Engineer: One histidine stands out in this site, on a target loop that hydrogen-bonds to the binder's very last residue. The target is a bacterial cupin type-2 domain-containing protein, and the design is a 94-residue minibinder.

Target: MQKSKVLKPNEINWEPHPQLANAKVAYLLSNRDEKVDVTCLLVHLPAGTQVEKHTHENSDDIVYVLKGKGKMWIDQVGDVPMVEGTFIRIPKGVLHQPRHIEEDLIAYDVFYPFLA

Starting binder: GLEEKIEEIFEQSKNFSEEVVDRKIRNRKKIIAEEDTEDKRQILEILEFFKENKDIDKRKEKFLSFFEEPRKKSPEKLAEKITLMGFQLGDYPV

Analyst: That histidine is the target's H54. Every structure and binding effect here is computed, with nothing measured.

Engineer: The first variant combines I31G, F87I and Y92F. Binder I31 rests on target K53 and L95, F87 on Q19, L20, V51, E52 and H54, and Y92 on P18 and Q19. What happens?

Analyst: It is expected to hurt, so the start remains the baseline. G31 loses its contacts, I87 keeps only target H54, and F92 drops a hydrogen bond to Q19. Smaller side chains probably cover too little surface.

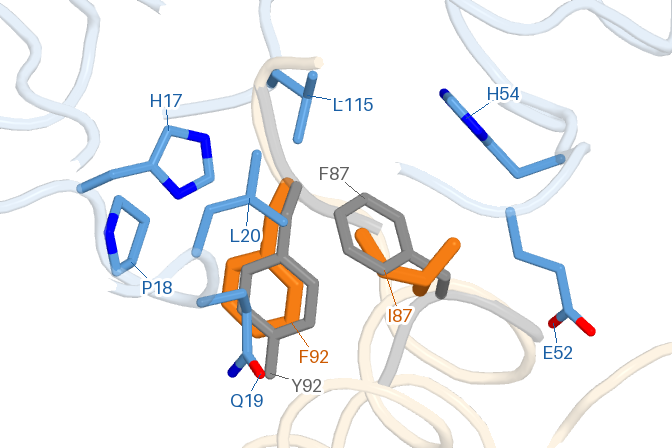
F87I and Y92F near target Q19, L20 and H54, with old side chains gray, new ones orange and target residues blue. These views use one predicted model apiece and draw its polar contacts as dashes; the text follows the consensus of the predictions, so the two can differ.

Engineer: What about L2F, K40R and K54P? Of these binder residues only K40, in helix 3, reaches the target, grazing E52.

Analyst: These are expected to help, and all three enter the baseline. R40 forms a salt bridge with target E52, while F2 and P54 make no lasting contact. Arginine's reach is a plausible cause, though untested alone.

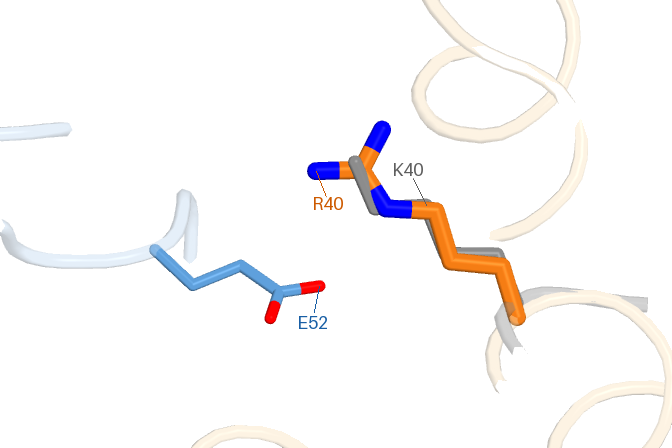
K40R beside target E52.

Engineer: And F50Y with A79S, in binder helices 3 and 5, neither in steady contact with the target?

Analyst: Little change is expected, and the baseline stands. The new side chains stay off the interface too.

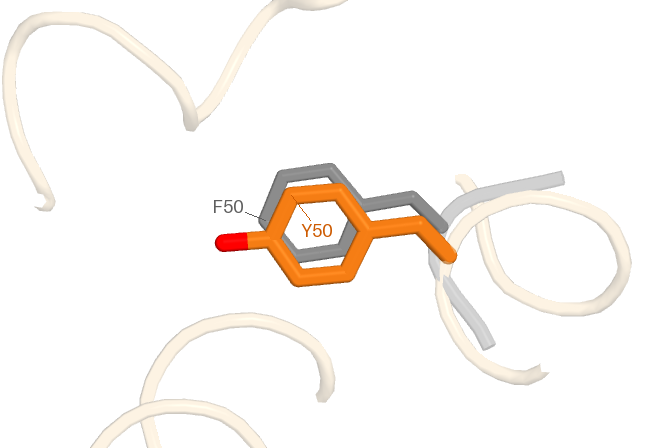
F50Y, with no target residue close enough to draw.

Engineer: Take G86K and V94I. Binder G86 brushes target Q19, while the terminal V94 lies against L20, L45 and V51 and bonds to H54 through the backbone.

Analyst: The pair is expected to hurt badly and is dropped. K86 hydrogen-bonds to target Q19 and I94 adds contacts, but binder F87 loses target H54. Extra bulk may crowd the site, though either substitution could be responsible.

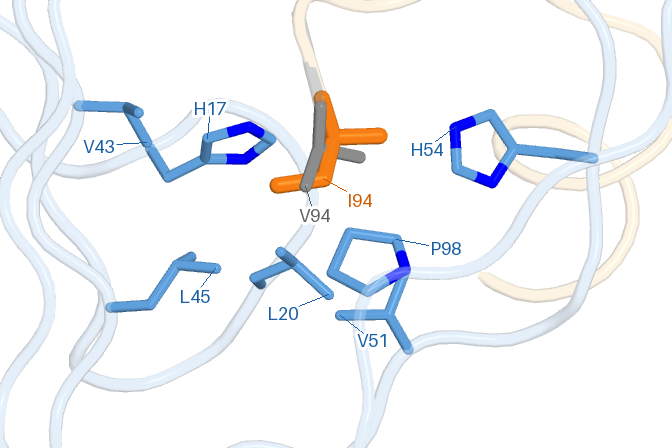
V94I among target L20, L45, V51 and H54.

Engineer: What does A79S do alone, given that the alanine has no steady target partner?

Analyst: It is expected to make no real difference and is not kept. Serine finds no partner either.

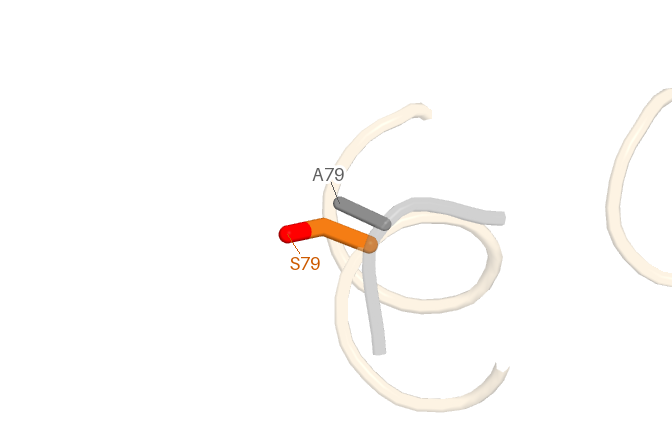
A79S, with no target residue near enough to show.

Engineer: How about R28T, in binder helix 2? The arginine only skims target E52.

Analyst: That is expected to help, and it joins the baseline. T28 has no steady target contact, so the interface doesn't explain the gain.

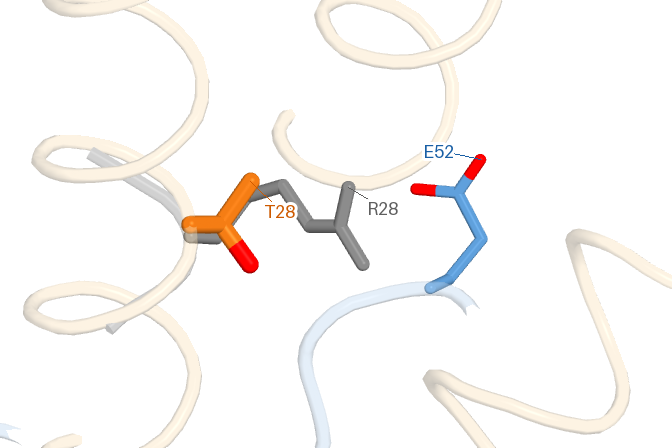
R28T near target E52.

Engineer: Next come N27V and D91N. Binder N27 touches target L95, and D91 hydrogen-bonds to H56 and leans on L115.

Analyst: They are expected to hurt, so both are discarded. V27 adds target T55, while N91 keeps the hydrogen bond but no longer nestles against H56. Aspartate's charge may suit that histidine, but the valine could also be at fault.

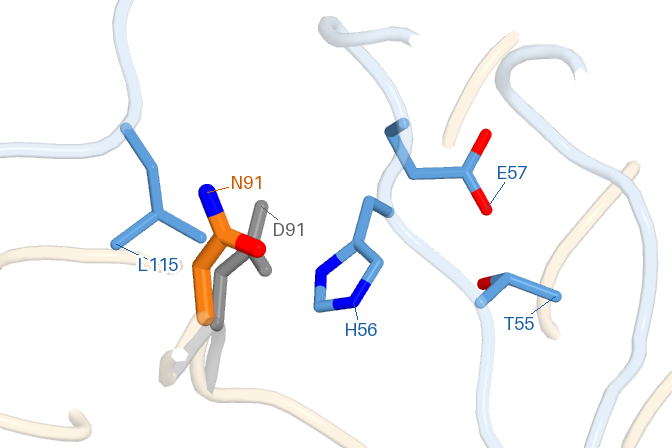
D91N beside target H56 and L115.

Engineer: Suppose A79S comes with Q88Y. Binder A79 is off the interface, and Q88 hydrogen-bonds to the backbone of target K53.

Analyst: This variant is expected to help and becomes the baseline. Y88 lies against target E52 and hydrogen-bonds to it. Since A79S alone was neutral earlier, the tyrosine probably supplies the gain, offering both a broad ring and a hydroxyl.

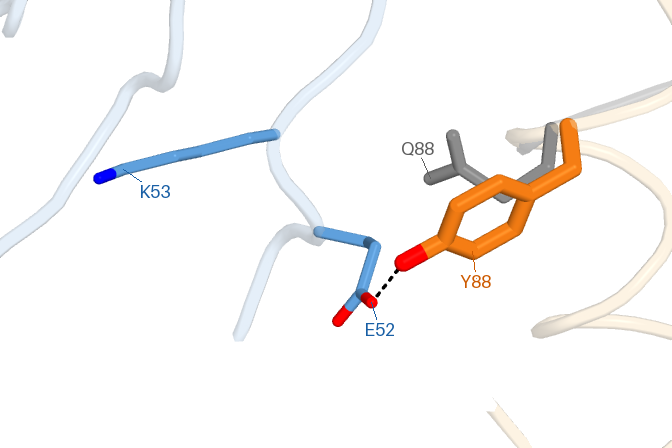
Q88Y beside target E52 and K53.

Engineer: And K5I, F87E and Y88F? Binder K5 grazes target P18, F87 covers the patch from Q19 to H54, and Y88 holds E52.

Analyst: Expect them to hurt a great deal; none is kept. E87 gives up most of the ring's contacts and, despite a backbone hydrogen bond, brings negative charge close to target E52. F88 loses its hydrogen bond, and I5 just brushes Q19. Repulsion and lost packing probably both contribute.

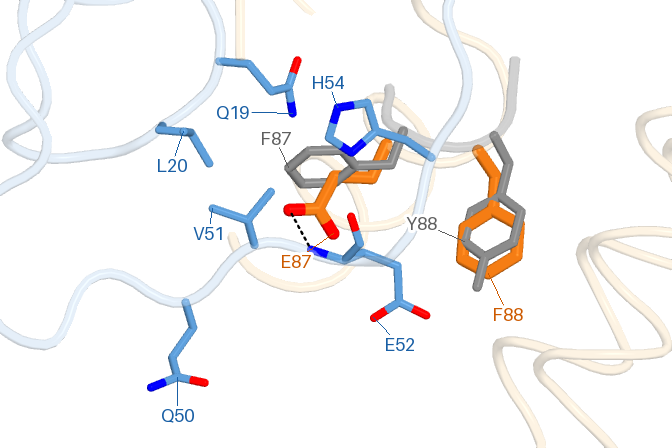
F87E and Y88F near target V51, E52 and H54.

Engineer: What of T83R with L84N? In binder helix 5, T83 hydrogen-bonds with target Q19, and L84 rests on E52.

Analyst: They are expected to hurt severely, leaving the baseline unchanged. R83 keeps one bond to Q19 and reaches the backbone of Q50, but N84 loses E52, and binder F87 loses target H54. The helix may sit less snugly.

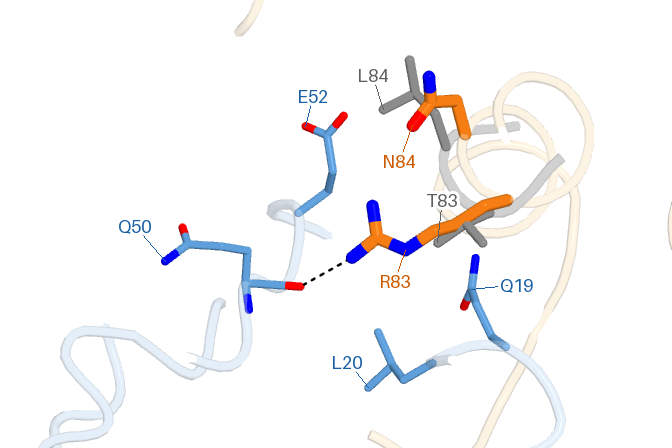
T83R and L84N near target Q19, Q50 and E52.

Engineer: Consider F87Y, Y88W and Y92Q. These binder rings touch the target's patch around V51, its E52, and its P18 and Q19, respectively.

Analyst: The trio is expected to hurt heavily and is set aside. W88 and Q92 keep their partners, but Y87 loses target Q19 and L20. The added hydroxyl may fit poorly, though it isn't isolated here.

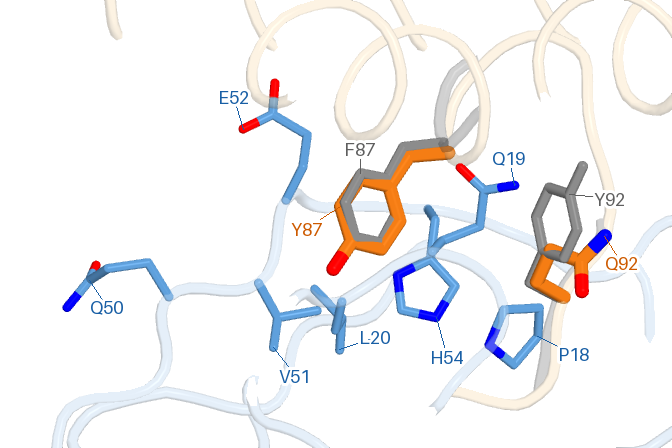
F87Y and Y92Q near target P18, Q19, L20 and V51.

Engineer: Does E34D matter? Binder E34 forms a salt bridge with target K53.

Analyst: It is expected to be about neutral, so E34 stays. D34 keeps the bridge, suggesting that either acid serves.

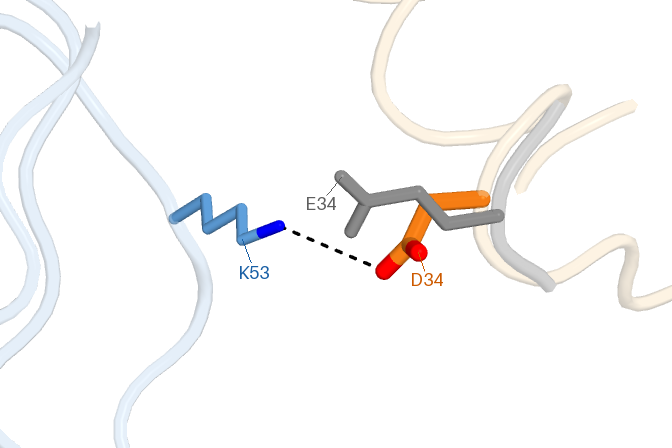
E34D beside target K53.

Engineer: Now R40F with F87Y. Binder R40 pairs with target E52, and F87 spans Q19, L20, V51, E52 and H54.

Analyst: This is expected to hurt sharply, and the baseline holds. Y87 gains a hydrogen bond to target H17, but binder residues 40, 87 and 88 all lose E52. Releasing that glutamate is a likely cost.

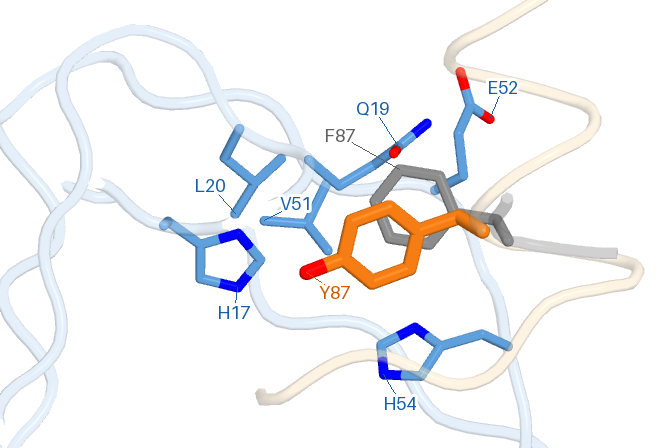
F87Y among target H17, L20, V51 and H54.

Engineer: What about K24D, Y88L and D91K? Binder K24 grazes target T55 and E57, Y88 holds E52, and D91 bonds to H56.

Analyst: Together they are expected to hurt greatly and are rejected. The binder has no reliably predicted placement, so new contacts can't be read. Two charge reversals and a lost ring may be too disruptive.

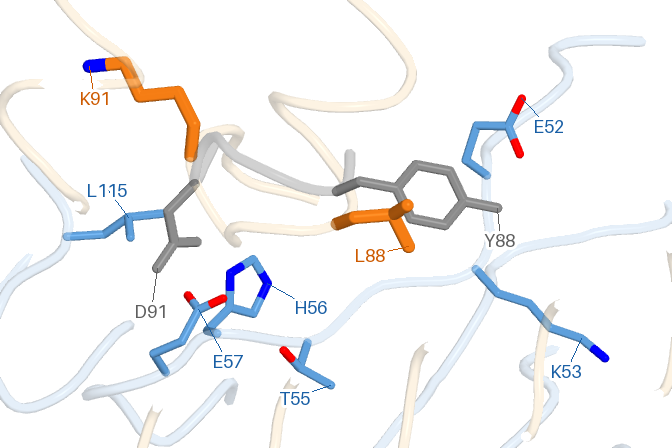
D91K and Y88L near target E52 and H56.

Engineer: And L84H alone, where the binder's leucine leans on target E52?

Analyst: It is expected to hurt, so leucine stays. H84 hardly reaches E52. Asparagine also lost this contact, suggesting that a nonpolar side chain fits better against the glutamate's carbon stem.

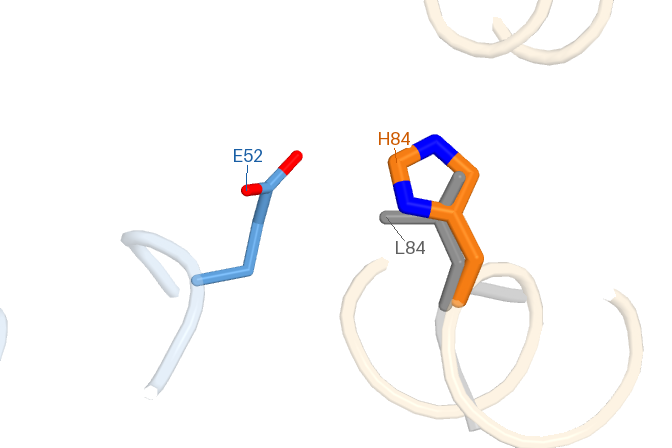
L84H beside target E52.

Engineer: Then L84W, D91W and Y92F? Binder L84 touches target E52, D91 meets H56 and L115, and Y92 covers P18 and Q19.

Analyst: The set is expected to hurt markedly and is not adopted. The model cannot place this binder with confidence. Two tryptophans may be too bulky, but no contacts are available to confirm that.

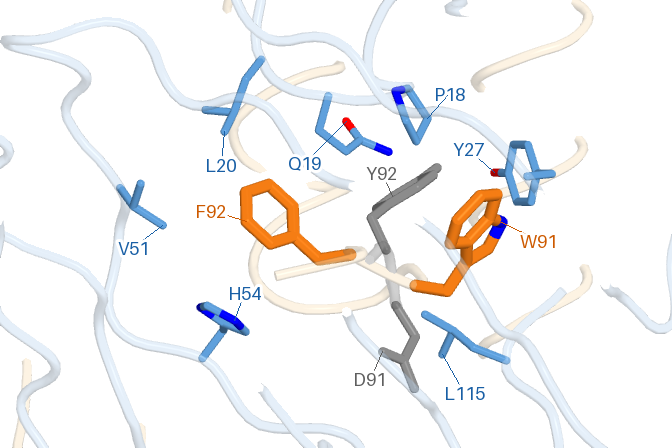
Y92F and D91W near target P18, Q19 and L115.

Engineer: Which design comes out best overall?

Analyst: The one carrying L2F, R28T, K40R, K54P, A79S and Q88Y. It is predicted to bind far better than the start, with a confidently modelled interface.

Final binder: GFEEKIEEIFEQSKNFSEEVVDRKIRNTKKIIAEEDTEDRRQILEILEFFKENPDIDKRKEKFLSFFEEPRKKSPEKLSEKITLMGFYLGDYPV

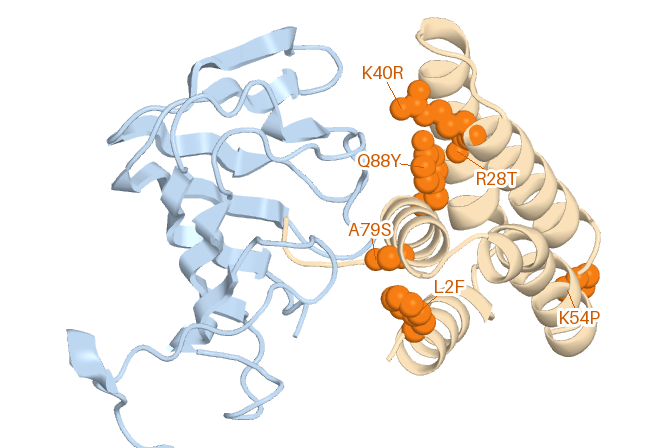
The final complex, with the target pale blue, the binder pale orange and side chains that differ from the start as orange spheres.

Engineer: So what does this target want?

Analyst: The predictions favor surrounding target E52 with a positive R40, a nonpolar L84 and a hydrogen-bonding Y88, while binder F87 covers L20, V51 and H54. In the binder's tail, they favor keeping D91 at target H56, Y92 over P18 and Q19, P93 against L41 and F111, and a compact V94 bonded through its backbone to H54 and H56. Helix 2 adds salt bridges, from R23 to target E57, K30 to D75 and an acid at 34 to K53, plus I31 against L95.

They disfavor polar replacements at binder 84 and negative charge near target E52. Every variant replacing F87 or D91 or enlarging V94 also fares worse, though always alongside other substitutions, so those warnings are less certain.